# Changing a minibinder against an Albugo thioredoxin domain

The target is a thioredoxin domain-containing protein from Albugo, and the sequence used may be just one domain of it. The binder is an 88-residue helical miniprotein. All structures and shifts in binding described here come from computation, with nothing measured.

Target sequence: MMEVSQSVKDADHWNQILAISEQKLVVVDLHKSWCGPCKIMEPTYKRLIAEIENAQERLLFVSLDQSMLLIETENTPSCKPRFLLFRERKPIVEIAGANAPKLEFLVRQHCPSLKSNDEDP

Starting binder: SSPLEGLTPAERLRGMTPRQQAADAEIFRIGRAVERAESAAEVRRLRREMERLRGSLSPADRELFRSAFNRLDLQINLAILMQERREQ

A model of the two together, with the target as the first chain:
Amino acid sequence: MMEVSQSVKDADHWNQILAISEQKLVVVDLHKSWCGPCKIMEPTYKRLIAEIENAQERLLFVSLDQSMLLIETENTPSCKPRFLLFRERKPIVEIAGANAPKLEFLVRQHCPSLKSNDEDP
Amino acid sequence: SSPLEGLTPAERLRGMTPRQQAADAEIFRIGRAVERAESAAEVRRLRREMERLRGSLSPADRELFRSAFNRLDLQINLAILMQERREQ
């Protein structure tokens, strides 16, 4: 069974994911412990992996339990997912909710190139 | 490898020296201040406070608190993104 995303296990694992964000776009599903990762976005992950050239070298999907924050930032009963795009060890975009068109647009916009940086401005 | 594993928060603190307890308290003070911050500049100042604290610790204490610093770093980075978005 192949999983399209992986769960971050602890703070050390998160630091490894941050290092990966120096080479890949990392898409983070930041979810509350009692909600779990957003399953309705899995078809969108699969489509992006299939359509983006060399996706496994350019893109990584992870889920991150909100307990990974030192002080949890939200105390609402909502399971509305929060998606974060990470590059270069920093979050660069936040997407509220399961907005597949917006996620796809931003992933394609921020997904790094593998071949040549000569074309980068 | 983890003498603190399996201990309650109160039990972990009883195993700490006064210096370690002060560092633990300062880490959480910074975290609460980041949560209450109202600008990206304020959060960046708090990041500098975190780095000064980390730099003041012995190698052993930096290892003891490594997970807490990683968690605080994540919280700080998210807070900066949130504040910068609001300021635009």

The site on the target includes a loop running from L69 to T73, helical residues such as W14 and M68, and strand residues such as L84 and P91. The binder faces it with helices 2 and 4.

Every change is made to the binder. Each trial builds on the best design so far, called the reference, and is compared with it. The starting binder is the first reference.

## Trial 1: G31F + L74Y

Does G31F + L74Y reduce the binder's predicted affinity for the target? Yes, greatly, and the reference stays.

In helix 2, G31 only grazes the target's L70 and I71. In helix 4, L74 nestles against the target's W14, M68 and L69. The variant cannot be placed reliably, so its contacts are unknown. Either aromatic ring may be too large for the space.

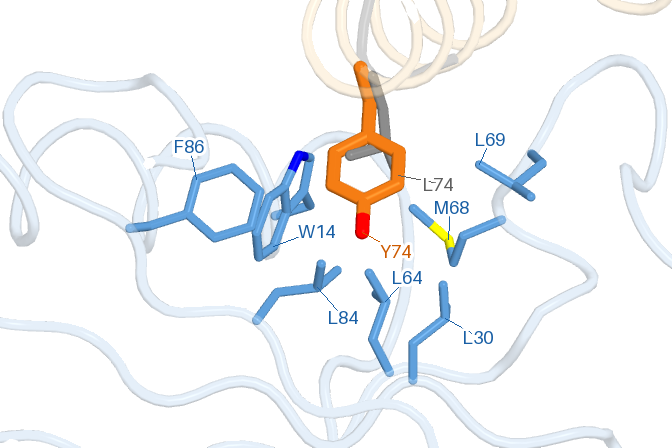
L74Y, laid onto the earlier pose near target W14, M68 and L69, with the old side chain gray, the new one orange and target residues blue. These views use one predicted model apiece and draw its polar contacts as dashes; the text counts only contacts that most of the models share.

## Trial 2: Q75S

Judge the Q75S variant: does predicted binding drop? Yes, it drops, and the change is set aside.

From helix 4, Q75 hydrogen-bonds to the backbone of target L70 and I71 and rests against I71. With serine, no dependable pose emerges. In these surroundings, the shorter side chain probably cannot replace glutamine's hold on the loop.

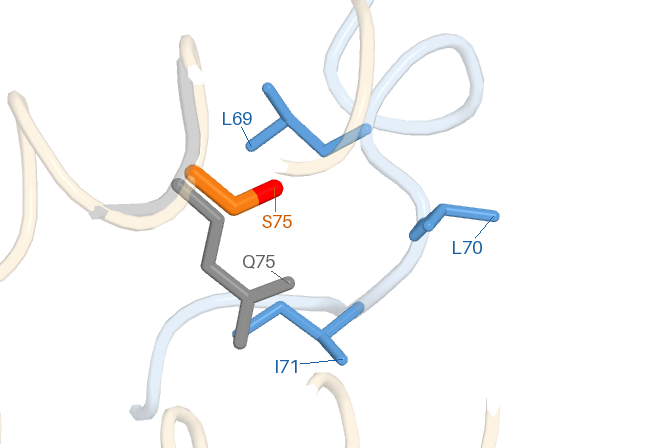
Q75S beside target L69, L70 and I71.

## Trial 3: R32E

Does R32E tend to improve or spoil predicted binding? It improves it greatly, and the variant becomes the reference.

Arginine and glutamate at this helix 2 position both lie against target I71, but the pose shifts. Binder Q75 gains contact with target L69, binder L81 with target L18, and binder M82 with target L84. Binder N77 and L78 leave target P91, and L78 also leaves target L84. The benefit may come from this reseating, since the local contact does not explain it.

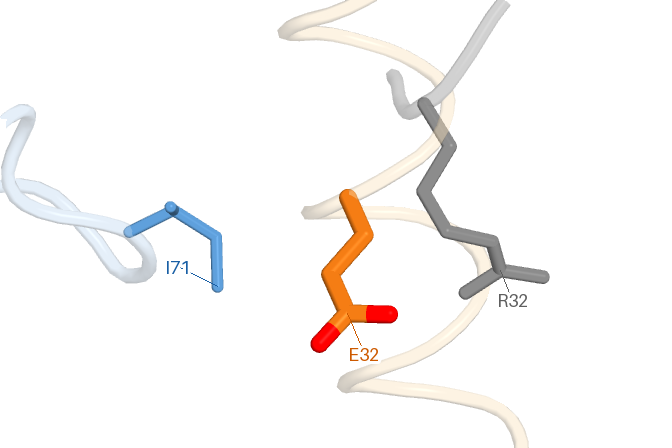
R32E beside target I71.

## Trial 4: A68M + N70K + Q75E + L78Y

Does A68M + N70K + Q75E + L78Y reduce predicted affinity? Yes, sharply, so the reference is unchanged.

All lie in helix 4. Binder A68 skims target L70, binder N70 skims target A11, and binder L78 sits loosely by hydrophobic target residues including W14 and F86. Glutamate at 75 lacks the amide hydrogens that glutamine can donate to the target's backbone. That is a plausible cost, but the pose is uncertain and no change is isolated.

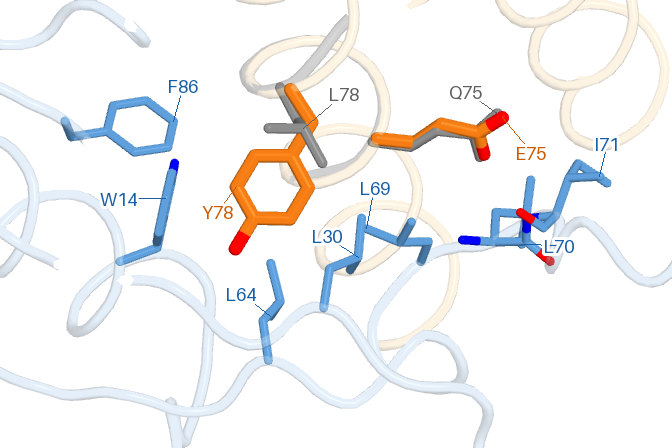
Q75E + L78Y, laid onto the earlier pose near target W14, L70, I71 and F86.

## Trial 5: E35A + R71P + L72F + R85Q

Judge the E35A + R71P + L72F + R85Q variant: does modelled binding drop? Yes, steeply, and nothing is carried forward.

In the reference, binder R71 hydrogen-bonds to the backbone of target S67 and lies along target M68, L69 and L70. Binder E35, L72 and R85 meet target I71, L70 and P91, respectively. The variant has no trustworthy placement. Proline is a natural suspect, because it removes arginine's reach and tends to disrupt helices.

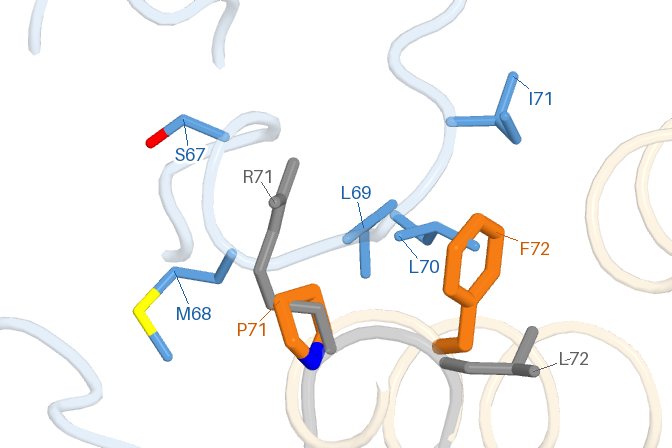
R71P + L72F, laid onto the earlier pose along target S67 to I71.

## Trial 6: L72N + L81F

Is L72N + L81F expected to improve or spoil binding? It is expected to spoil it badly, and the reference stands.

Binder L72 touches target L70, while binder L81, farther along helix 4, sits against target L18 and P91. Asparagine brings a polar group to a greasy contact, and phenylalanine adds bulk. Either could explain why the variant finds no convincing pose.

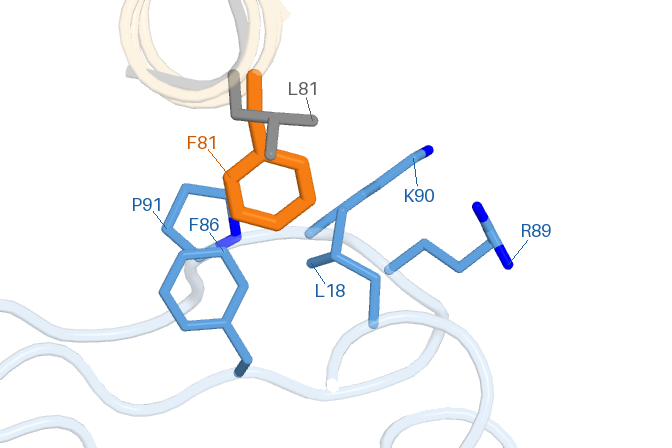
L81F, laid onto the earlier pose near target L18, F86 and P91.

## Trial 7: E35Q

Does E35Q reduce the binder's predicted affinity? No, it leaves it about as is, and the change is not adopted.

Glutamine keeps this helix 2 position's contact with target I71 and adds a hydrogen bond to the backbone of target E72. Binder L78 gains target L30, while binder I27 loses target L70. An extra hydrogen bond need not bring a net gain, partly because polar groups give up water to form it.

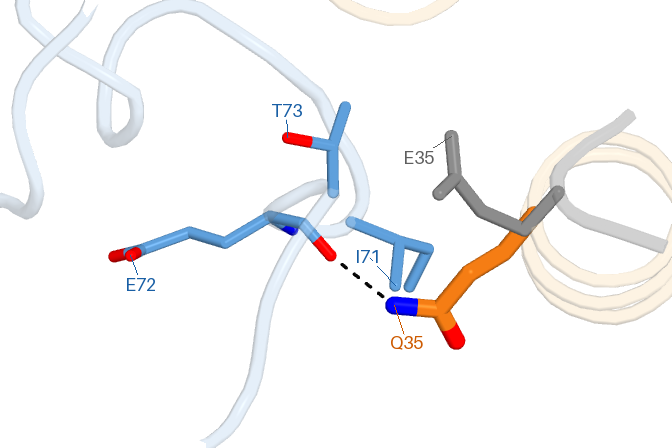
E35Q beside target I71, E72 and T73.

## Trial 8: I27A + E32A + L72R + Q88I

Judge the I27A + E32A + L72R + Q88I variant: does predicted binding drop? Yes, it falls a long way, and the reference remains.

Binder I27 and L72 both touch target L70, binder E32 touches target I71, and Q88, at the binder's tip, has no lasting contact. The variant's position is unresolved. Trimming side chains around the loop while putting a charge near its leucine may be too much at once.

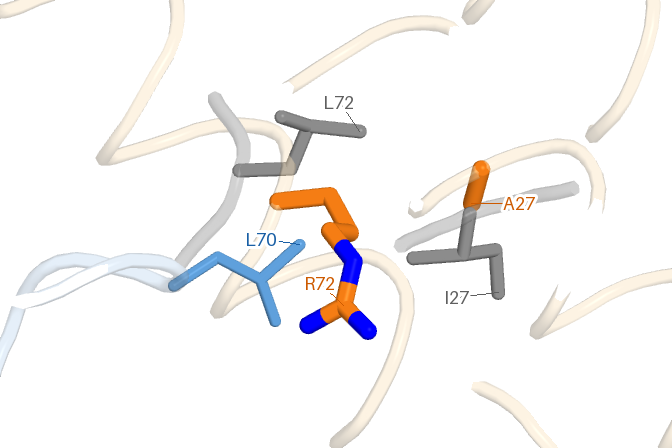
L72R + I27A, laid onto the earlier pose around target L70.

## Trial 9: E32Y + L81V

Does E32Y + L81V tend to improve or spoil modelled binding? It tends to spoil it, so neither change is kept.

Tyrosine at 32 meets target I71, as glutamate does. Valine at 81 keeps target P91 but trades target L18 for F86. The shorter side chain may bridge this hydrophobic patch less well, though the tyrosine could also be responsible.

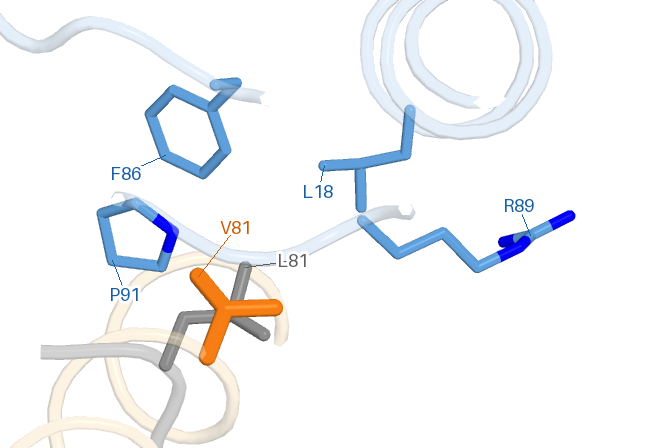
L81V among target L18, F86, R89 and P91.

## Trial 10: L74R + N77Y

Does L74R + N77Y reduce predicted affinity? Yes, severely, and the reference holds.

Binder L74 lies against the target's nonpolar W14, M68 and L69, while binder N77 just brushes target N15. No reliable complex is predicted for the variant. Burying arginine there would probably be costly. As with tyrosine in trial 1, a larger, more polar residue replaces L74, but again alongside another change.

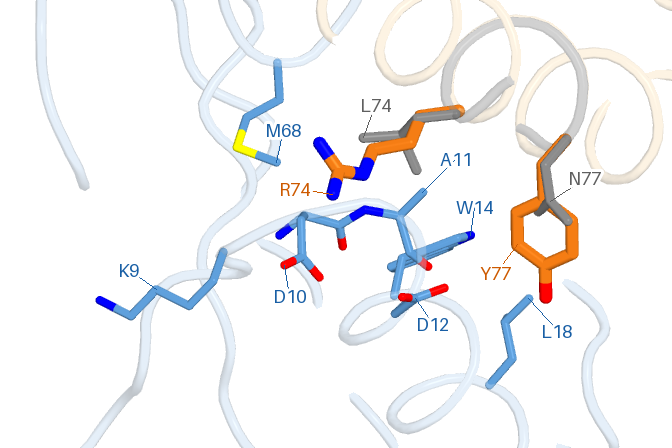
L74R + N77Y, laid onto the earlier pose near target A11, W14, L18 and M68.

## Trial 11: E35Q + A68F

Judge the E35Q + A68F variant: does predicted binding drop? No, it climbs, and this becomes the reference.

Q35 again bonds to the backbone of target E72, and binder I27 again loses target L70. Phenylalanine at 68 makes full contact with that leucine, which alanine hardly reaches. Since E35Q alone makes little difference on the same reference, the gain points to A68F, alone or in concert with Q35. Its ring probably covers more of the leucine's nonpolar surface.

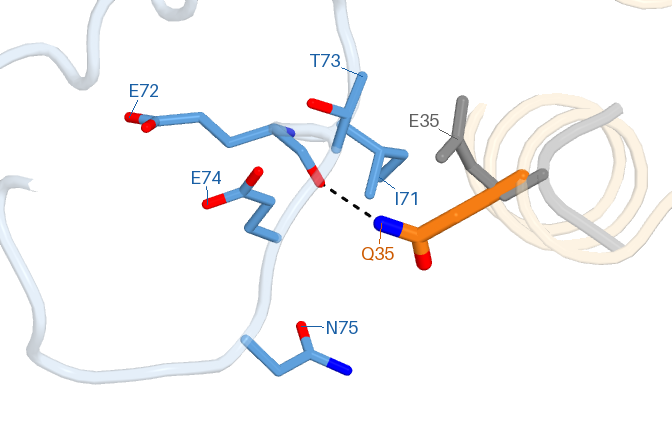
E35Q beside target I71, E72 and T73.

## Trial 12: Q75S

Does Q75S improve or spoil predicted binding in this new setting? It spoils it badly, and Q75 stays in the reference.

Serine keeps the hydrogen bond to the backbone of target L70, but loses the bond to target I71 and the contacts with target L69 and I71. Binder M82 and R85 leave target P91, and M82 also leaves target L84. New contacts, including a salt bridge from binder R66 to target D12, apparently do not compensate.

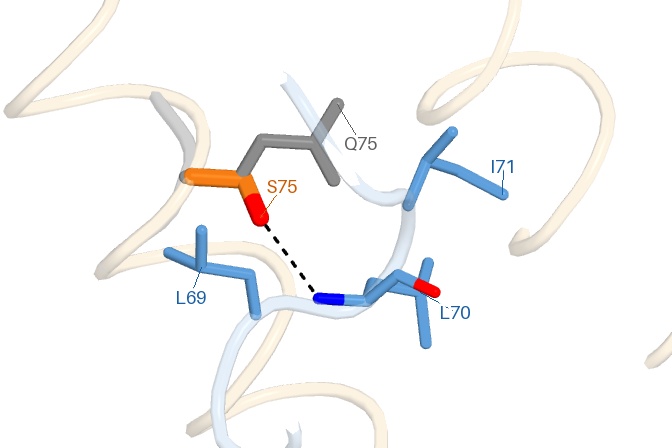
Q75S beside target L69, L70 and I71, with the old binder laid onto the new pose.

## Trial 13: F28M + R71L + Q75V + R85K

Does F28M + R71L + Q75V + R85K reduce the expected affinity? Yes, by a wide margin, and the variant is discarded.

The binder's R71 and Q75 hydrogen-bond to the backbone of the target loop, which leucine and valine side chains cannot do. Binder F28 covers target L70 and I71, and binder R85 lies along target P91, I92 and V93. Losing the polar anchors is a likely cause, but without a credible pose the changes cannot be weighed.

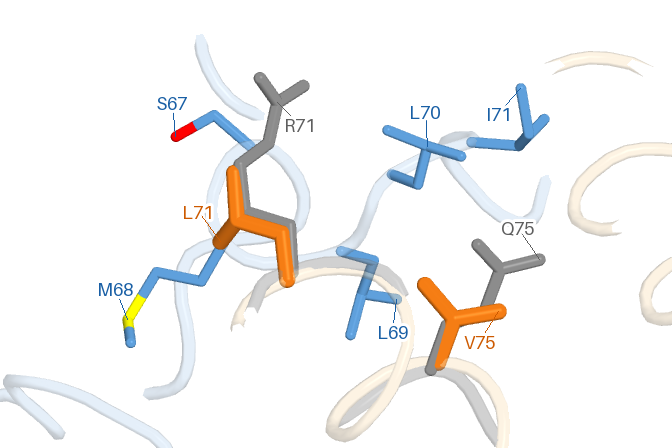
R71L + Q75V, laid onto the earlier pose along target S67 to I71.

## Trial 14: A25R + E32R + L72A + Q75S

Judge the A25R + E32R + L72A + Q75S variant: does modelled binding drop? No, it climbs, and all these changes enter the reference.

Position 25, in helix 2, makes no consistent contact before or after, and position 32 stays against target I71. Binder A72 only grazes target L70, and binder S75 retains just the bond to that residue's backbone. Binder I27 regains target L70, while binder Q35 and N70 gain bonds to the backbone of target I71 and A11, respectively. Binder L74 loses target M68 and L69.

Q75S and the return to R32 both run against earlier single-change results, so context matters. Smaller residues at 72 and 75 together may let the loop settle differently, but no change can be credited alone.

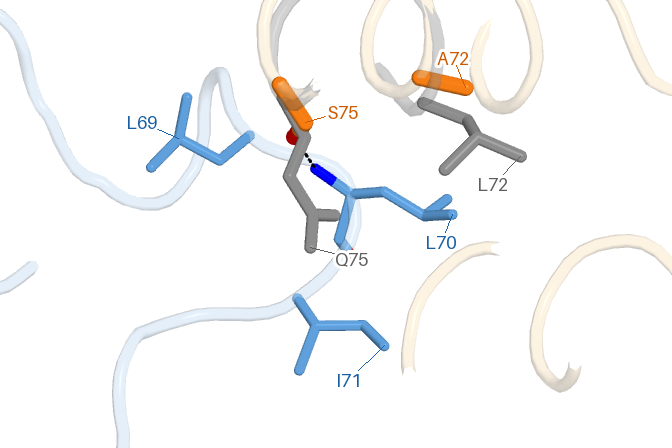
Q75S + L72A beside target L69, L70 and I71.

## Trial 15: I27F + F28V + R71D + R85M

Is I27F + F28V + R71D + R85M predicted to improve or spoil binding? It spoils it heavily, leaving the reference in place.

Binder I27 and F28 flank target L70, and binder R85 touches target P91 and V93. Aspartate at 71 is short and cannot donate the hydrogen bonds that arginine offers the target's L69 and L70 backbone. That may matter most, although the variant's placement is too doubtful to tell.

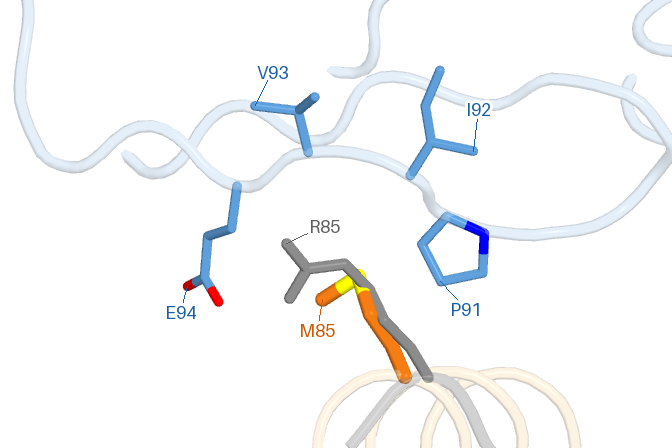
R85M beside target P91, I92, V93 and E94.

## Trial 16: G31F + R71L + S75W + L81F

Does G31F + R71L + S75W + L81F reduce predicted affinity? Yes, drastically, and none of it is retained.

Large rings replace binder G31 and S75, both beside target L70, and binder L81, beside target L18 and P91. Leucine at 71 also removes arginine's hydrogen bonding to the loop. Crowding and lost bonds could each account for the lack of a settled pose.

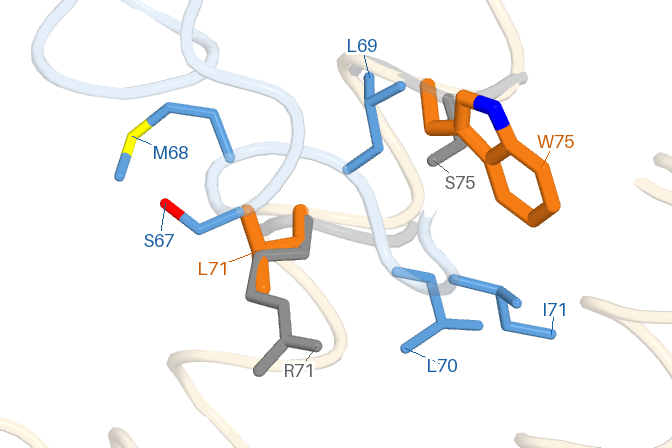
R71L + S75W, laid onto the earlier pose along target S67 to I71.

## Trial 17: F28L + L81V

Judge the F28L + L81V variant: does predicted binding drop? Yes, considerably, and the reference is kept.

Leucine at 28 holds target L70 but loses target I71, and valine at 81 again swaps target L18 for F86. Binder L74 moves from target L64 toward M68 and L69. Binder N70 loses its bond to target A11, and binder N77 switches its bond from target W14 to N15. Smaller hydrophobic residues seem to fill the interface less well, though their separate effects are unknown.

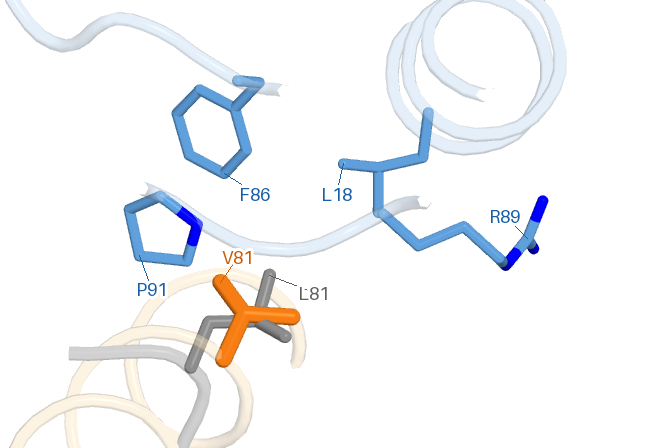
L81V among target L18, F86, R89 and P91.

## The resulting design

The best design overall is the variant from trial 14. It carries A25R + E35Q + A68F + L72A + Q75S relative to the start, with position 32 back at arginine. Its interface is modelled with confidence, and it is predicted to bind far better than the starting binder.

Final binder: SSPLEGLTPAERLRGMTPRQQAADREIFRIGRAVQRAESAAEVRRLRREMERLRGSLSPADRELFRSFFNRADLSINLAILMQERREQ

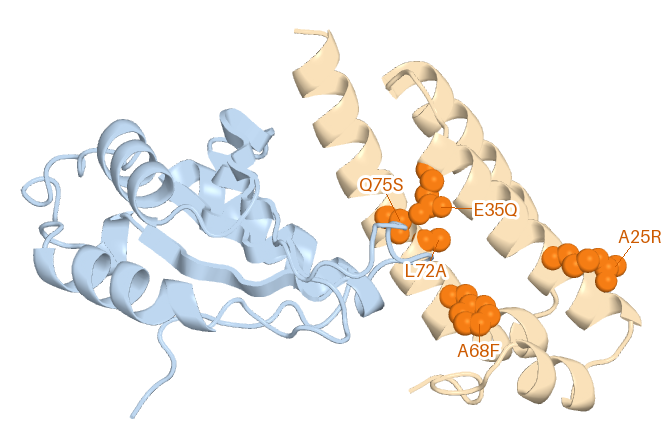
The whole final complex, with the target pale blue, the binder pale orange and side chains that differ from the start as orange spheres.

## What this target wants from a binder

The predictions favor a binder that surrounds the target's L70 and I71 with nonpolar surface while hydrogen-bonding to the loop's backbone. Binder I27, F28 and F68 supply the cover, with the best evidence for phenylalanine at 68. Binder R71, Q35 and a polar residue at 75 supply the bonds. Glutamine is preferred at 75 when changed alone, and serine succeeds only in the combination containing A72. Position 32 shows no consistent charge preference.

Along helix 4, the models favor keeping leucine at 74, against target A11, W14 and L64, and at 81, against target L18 and P91. Binder N70 and N77 add hydrogen bonds to target A11 and W14, while binder M82 and R85 lie on the strands around target P91.

The predictions argue against replacing binder R71, shrinking F28, putting a ring in place of G31, or swapping L74 or L81 for the residues tried. These warnings all come from combined changes, so they are less certain for any single position.